# Substitutions in a minibinder against a BrnT family toxin

Target, a BrnT family toxin: MPEFEWDPEKDTANVAKHGVAFEFAKRIFEGPVLSWVDDRVDYGEVREISIGRVDGIVVLVVVHTDRDGRIRIISARPVSQKERQRYEASL

Starting minibinder, 72 residues: SEEEREEILAQSRKNIKKHVAMAYEAYGGSMTPEQKEKARKLIKSQFVTLIAAYPSYEAAIDAMIDEALAEV

Co-folded model of the target and the binder:
């Protein structure tokens, strides 16, 4: 089981913005994920985007980075219809 | 502030509707009362940190979840 971390203030802000808690979002890594490097912007670190499903119901996009072997969650939100289709096609 | 509260709650309503739509689709286009209660708990659990930061928002969030579930 990987270890997770995040900024608690960003967790609260993510709920206000996207309605997704990071404690819930980390659960996508318990099953199949579709992942790639986020190269949209130079963040000064390597960031990855992962799509996964929780409880068979919710499909999420999680942006994360590696911190000393821990997964640091930066943001999480529900997938768009296009992103959900991409995820399901990858299975 | 009241403006900030209104903005956060308006956005939360949109996000709650998205969650309900995902649950509705996941259950095949209908939900039994038991499935609605599972969805309610799952959706409410997303807002724990927000409610801890702003306890006065809980009643509105509960109402918005119940409203969205009643519409499906």
């Amino acid at each position: 089981m990987p270890e997770f971390e995040w900024d608690p203030e960003k967790d609260t802000a993510n709920v206000a913005k996207h309605g997704v808690a990071f404690e819930f979002a980390k659960r996508i890594f318990e099953g199949p994920v579709l992942s790639w490097v986020d190269d949209r912007v130079d963040y000064g670190e390597v960031r990855e985007i992962s799509i996964g499903r929780v409880d068979g119901i919710v499909v999420l996009v999680v942006v994360h980075t590696d911190r000393d072997g821990r997964i640091r969650i930066i943001s999480a939100r529900p997938v768009s219809q296009k992103e959900r289709q991409r995820y399901e096609a990858s299975l | 502030s009241e403006e900030e509260r209104e903005e956060i709650l308006a956005q939360s309503r949109k996000n709650i509707k998205k969650h309900v739509a995902m649950a509705y689709e996941a259950y095949g286009g209908s939900m039994t009362p038991e499935q609605k209660e599972k969805a309610r708990k799952l959706i409410k659990s997303q807002f724990v940190t927000l409610i801890a930061a702003y306890p006065s928002y809980e009643a509105a969030i509960d109402a918005m979840i119940d409203e969205a579930l009643a519409e499906v």

Two binder helices meet a site formed by the target's V15 to F24 stretch and a hydrophobic patch around its I57, V58 and P78. The binder covers nonpolar side chains there, hydrogen-bonds to the backbone of target K17, G19 and A21, and forms a salt bridge with target R84. All structures and outcomes here are computed, and none is measured.

## 1. I8->F and E25->D

In binder helix 1, I8 grazes target A16 and E25 pairs with target R84. The design scores below the start, which remains the running best. F8 rests against target A16, but D25 makes no steady contact and binder L50 loses target V15. These losses may outweigh the added packing.

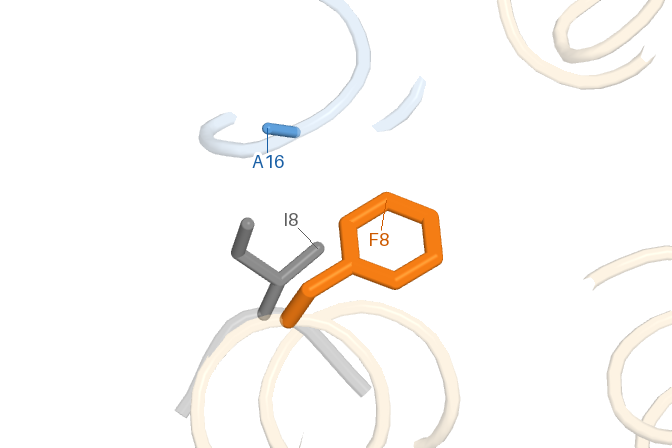
Binder I8->F beside target A16, with the old side chain gray, the new one orange and the target blue. Only one of the repeated predictions is pictured each time, with dashes for its possible hydrogen bonds; the text goes by what most predictions agree on, which may be fewer bonds.

## 2. I8->V and Q46->V

Binder I8 lies near target A16, while Q46 in helix 2 hydrogen-bonds to the target's A21 backbone and touches its F24. The pair is predicted to weaken binding greatly, and the model cannot place the binder reliably. A short, branched valine may fill position 46 poorly.

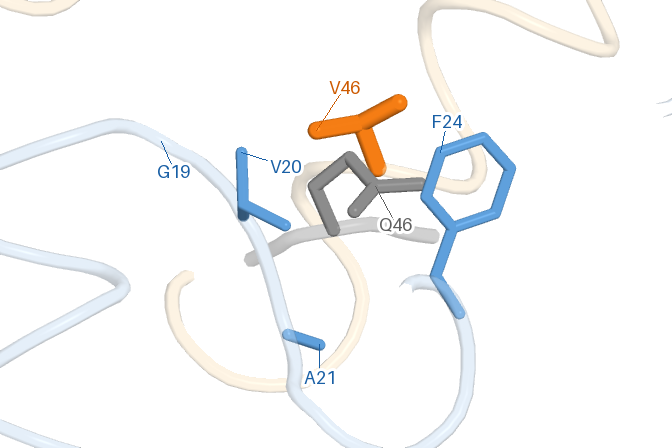
Binder Q46->V with target G19, V20, A21 and F24.

## 3. S12->Y and H19->Q

Both are in binder helix 1, where S12 has no steady partner and H19 hydrogen-bonds to the backbone of target G19. This design scores far below the running best. Its placement is uncertain; tyrosine may crowd the interface, or glutamine may miss histidine's bonding geometry.

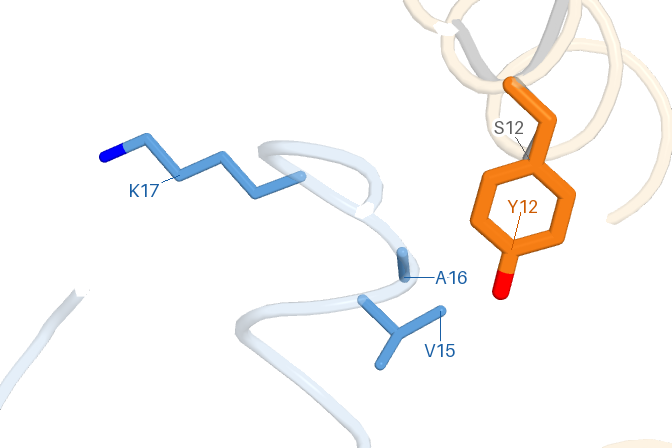
Binder S12->Y, overlaid on the starting pose, with target V15, A16 and K17.

## 4. E25->F and T49->H

Binder E25 makes the salt bridge, and T49 in helix 2 brushes target D11, T12 and V15. By the model, the variant is much less likely to bind. No dependable complex emerges, perhaps because histidine is too bulky so near the target's helix.

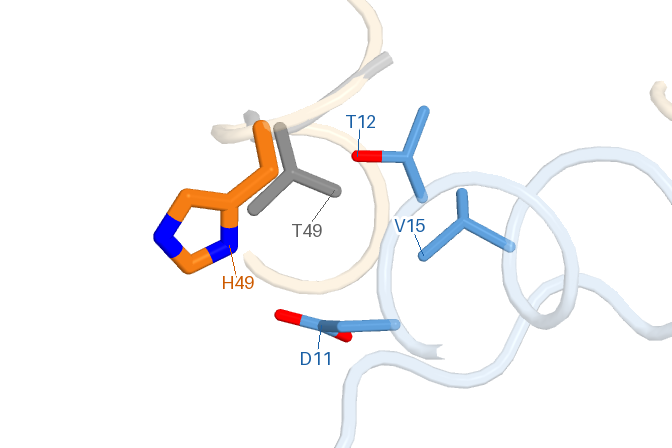
Binder T49->H with target D11, T12 and V15.

## 5. E25->M and L50->S

These replace the binder's partner for target R84 and a helix 2 leucine lying against target V15. The score falls far below the running best, with the docking unresolved. Serine probably cannot cover the valine as leucine does, though the lost charge may also matter.

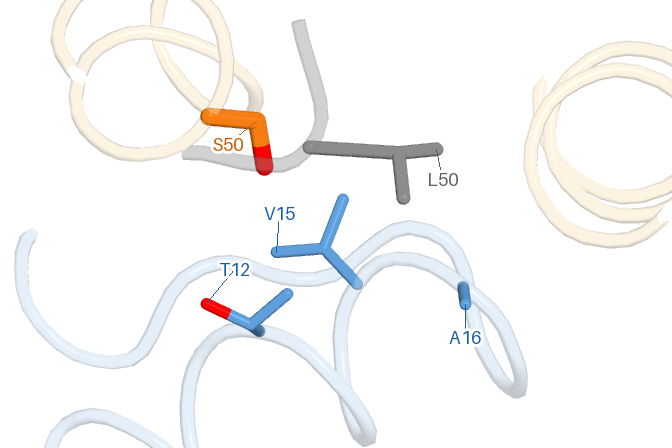
Binder L50->S with target T12, V15 and A16.

## 6. A26->G and L42->K

Binder A26 in helix 1 touches target I57, and L42 in helix 2 touches target F24. Predicted binding weakens sharply, leaving no trustworthy contacts. Glycine could loosen the helix, and lysine would bring a charge onto a largely nonpolar surface.

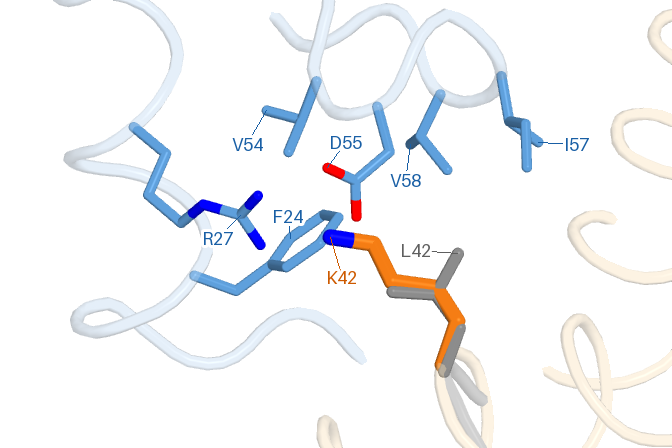
Binder L42->K, overlaid on the starting pose, with target F24, R27, D55, I57 and V58.

## 7. E25->F and Q46->K

Binder E25 pairs with target R84, and Q46 meets target A21 and F24. The design scores far below the running best and has no settled orientation. One plausible cost is partly burying lysine's charge beside the target's F24 ring.

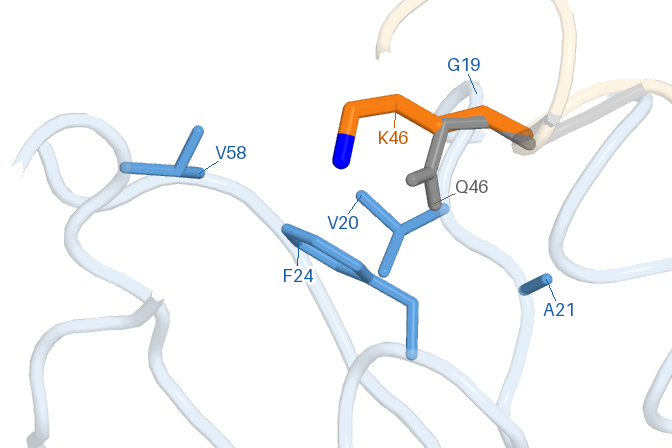
Binder Q46->K, overlaid on the starting pose, with target A21, F24 and V58.

## 8. I8->M and N15->K

Binder I8 skims target A16. N15, further along helix 1, hydrogen-bonds to the target's K17 backbone and nestles against its H18 and G19. The model finds binding much less likely and the arrangement uncertain. Lysine may be too long to replace asparagine's close backbone contact.

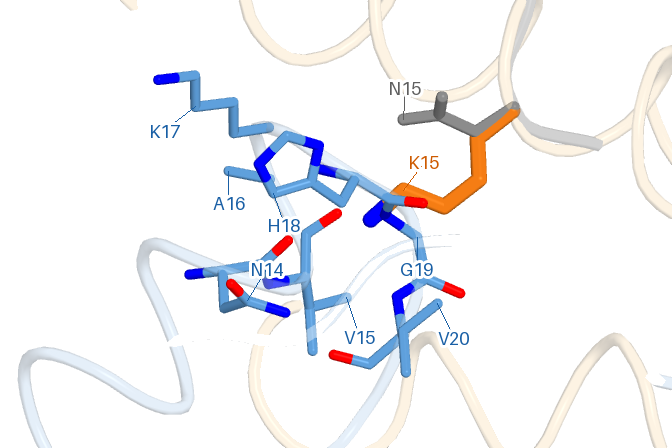
Binder N15->K, overlaid on the starting pose, with target K17, H18 and G19.

## 9. E25->F and L42->K

The original binder residues contact target R84 and F24, respectively. Together the substitutions are predicted to weaken binding greatly. Without a reliable structure the cause is open, but removing both a charge pair and a hydrophobic contact could explain it.

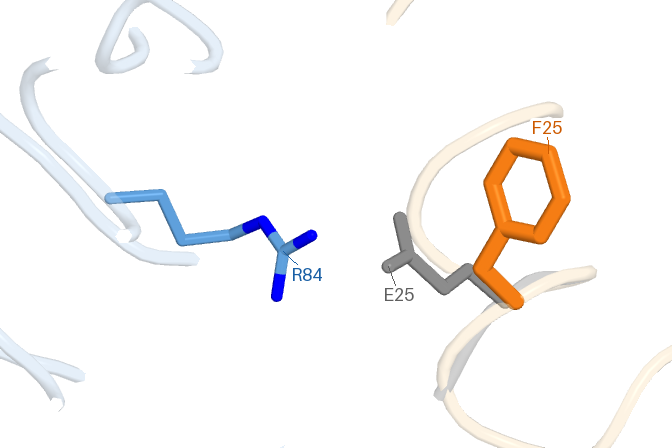
Binder E25->F, overlaid on the starting pose, with target R84.

## 10. M22->R and E25->Q

Binder M22 in helix 1 lies against target V58 and P78, one turn from the E25 salt bridge. This variant scores far below the running best and cannot be positioned with confidence. Arginine probably suits the hydrophobic patch poorly, especially with target R84 nearby and its acidic partner gone.

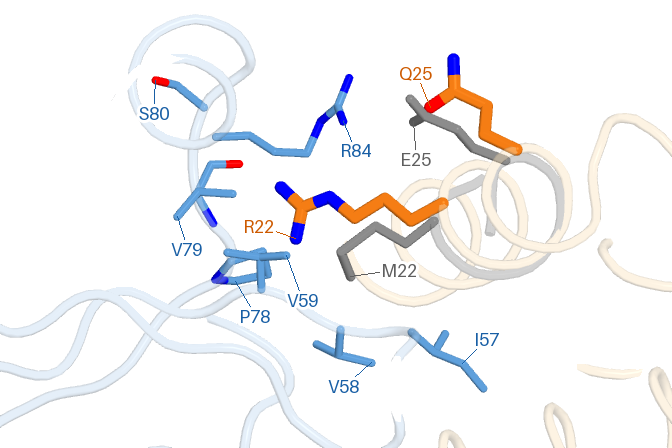
Binder M22->R and E25->Q, overlaid on the starting pose, with target V58, P78 and R84.

## 11. N15->Y and E25->Q

Binder N15 fits against target K17 to G19, and E25 pairs with target R84. By the model, binding becomes far less likely, so the start is still the running best. No clear binding mode appears; tyrosine may not fit in asparagine's space.

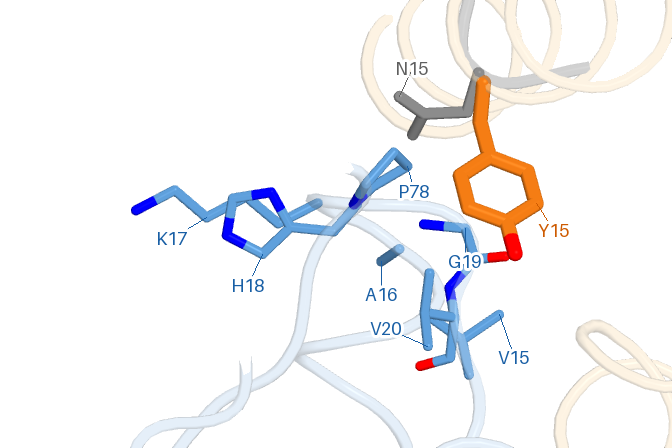
Binder N15->Y, overlaid on the starting pose, with target K17, H18 and G19.

## 12. Q35->D and T49->S

In binder helix 2, Q35 has no steady target contact and T49 only brushes target D11, T12 and V15. The design scores far above the start and becomes the running best, carrying both substitutions forward.

S49 now hydrogen-bonds to target D11, and binder L42 gains target D55, I57 and V58. Binder M22 loses target P78, and Q46 gives up a hydrogen bond to target A21, though their backbones are bonded. Dropping threonine's methyl group may let the hydroxyl reach the aspartate and the helix settle closer. D35 has no steady partner, but an indirect contribution cannot be excluded.

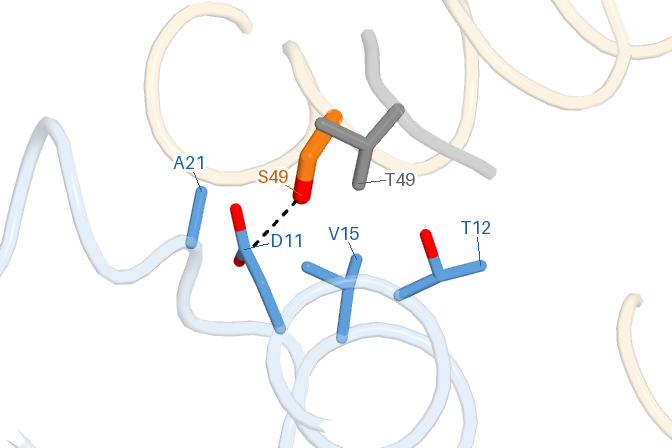
Binder T49->S with target D11, T12, V15 and A21.

## 13. H19->Q and A53->T

Binder H19 bonds to the target's G19 backbone, and A53 in helix 2 grazes target T12. Predicted binding is much weaker than for the running best, and the placement is unreliable. A second large drop involving H19->Q suggests that histidine matters, although neither design isolates it.

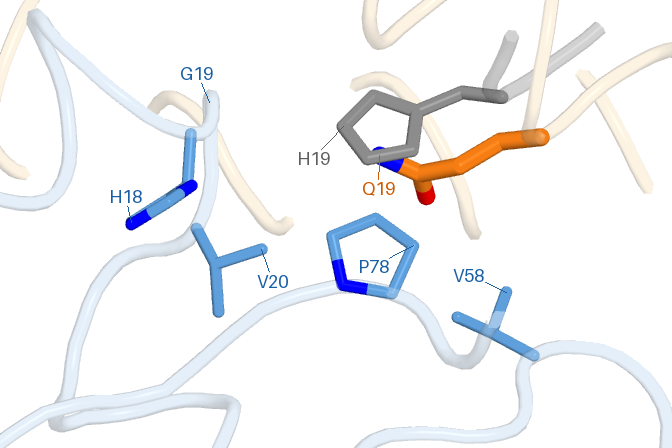
Binder H19->Q with target H18, G19, V20, V58 and P78.

## 14. S45->H and Q46->M

Binder S45 lightly touches target A21 and F24. Its neighbour Q46 contacts that same F24 and shares a backbone-to-backbone hydrogen bond with A21. The pair is predicted to strengthen binding, and both join the running best.

H45 lies against target F24, while M46 keeps glutamine's contacts and adds target V58. A ring and a flexible nonpolar chain probably cover this patch more fully, and the backbone bond needs no polar side chain. Their separate contributions are unknown.

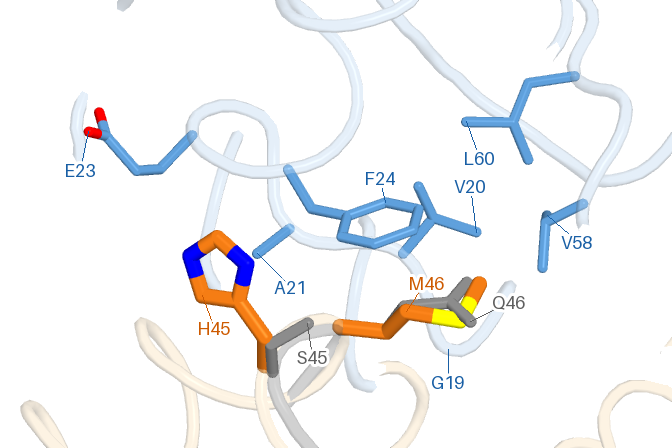
Binder Q46->M and S45->H with target A21, F24, V58 and L60.

## 15. I8->N and N15->R

Binder I8 now rests on target A16, and N15 still bonds to the target's K17 backbone. The result scores far below the running best, without a credible complex. Lysine, tyrosine and arginine at binder position 15 all accompany large drops, suggesting limited room, though each comes with another substitution.

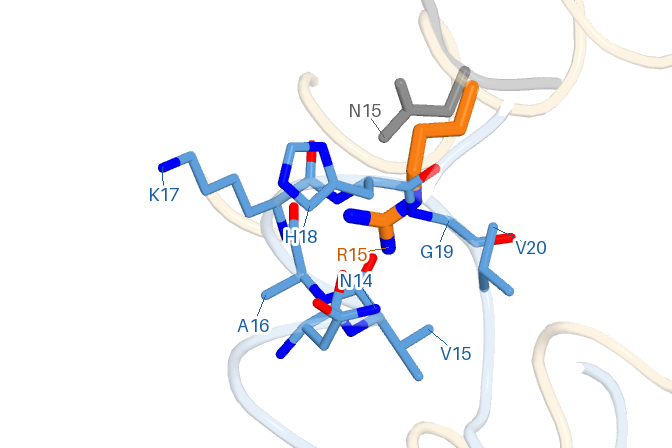
Binder N15->R, overlaid on the running best's pose, with target K17, H18 and G19.

## 16. L42->I and F47->Y

In binder helix 2, L42 contacts target F24, D55, I57 and V58, and F47 covers target V15 and G19. The design scores about level with the running best and is not kept. I42 retains only target F24 and D55, while Y47 preserves the ring's contacts. Similar side chains seem tolerated here.

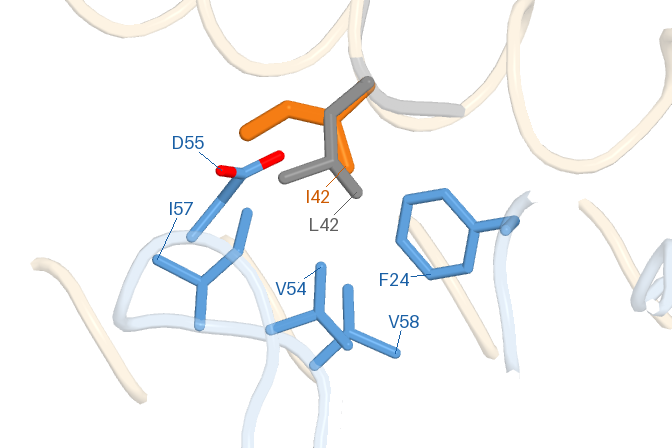
Binder L42->I with target F24, D55, I57 and V58.

## 17. I8->V and Y27->F

In binder helix 1, I8 meets target A16 and Y27 meets target I57. Predicted binding is essentially unchanged, and the running best stands. Both contacts persist, so the tyrosine hydroxyl looks dispensable. Tolerance of I8->V also points toward Q46->V as the problem in design 2, although the backgrounds differ.

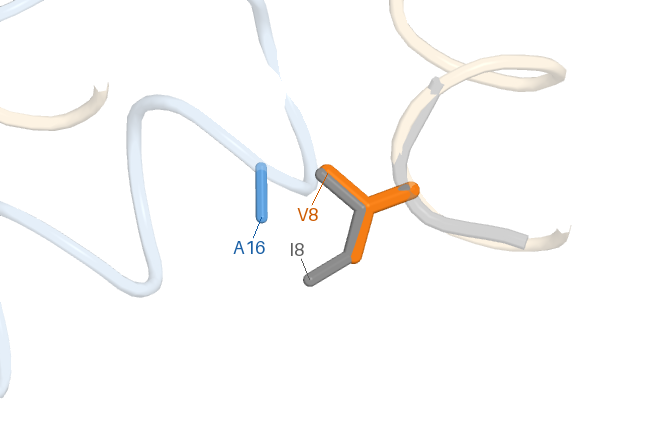
Binder I8->V with target A16.

## 18. I8->R and E25->D

Binder I8 touches target A16, while E25 now only grazes target R84. By the model, this design is about as likely to bind as the running best, and neither substitution is kept. R8 maintains the contact and D25 forms a salt bridge with target R84. Aspartate makes no such bridge in design 1, so its reach may depend on how the binder sits.

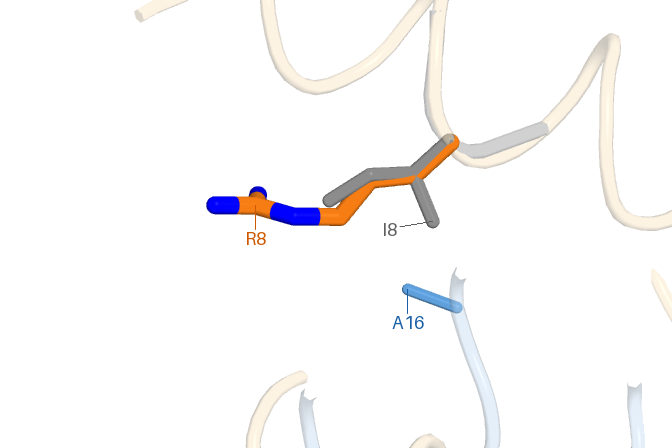
Binder I8->R with target A16.

## The overall best and what the target wants

Design 14 is the overall best. It carries Q35->D, S45->H, Q46->M and T49->S, scores far above the start and has a confidently predicted interface.

Final sequence: SEEEREEILAQSRKNIKKHVAMAYEAYGGSMTPEDKEKARKLIKHMFVSLIAAYPSYEAAIDAMIDEALAEV

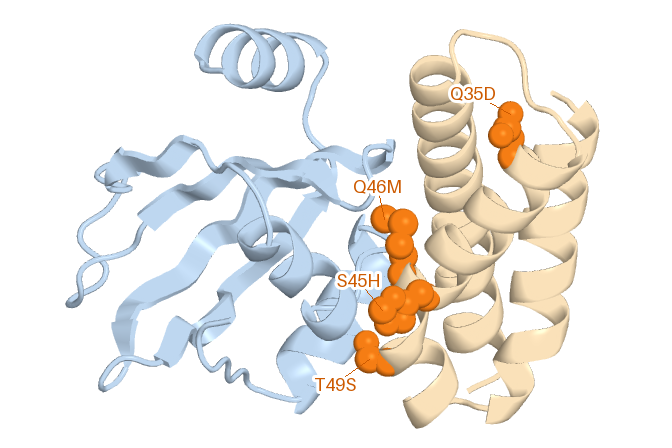
The final complex, with the target pale blue, the binder pale orange and side chains that differ from the start as orange spheres.

On binder helix 1, the predictions favor keeping N15 and H19, which hydrogen-bond to the backbone of target K17 and G19. They also favor nonpolar surfaces at binder positions 22, 26 and 27, facing target I57 and V58. In the improved background, binder position 8 accepts valine or arginine, and position 25 accepts either acidic residue.

On helix 2, they favor an aliphatic residue at 42 and the H45 and M46 pair around target F24, with an aromatic ring at 47 and leucine at 50 over target V15. A small hydroxyl side chain at 49, introduced together with D35, reaches target D11.

The changes to avoid, all inferred from paired substitutions, are large residues at binder positions 15 and 49, glutamine at 19, positive charges at 22, 42 and 46, and shorter side chains at 26, 46 and 50. Every design that removes the acid at 25 also scores far lower.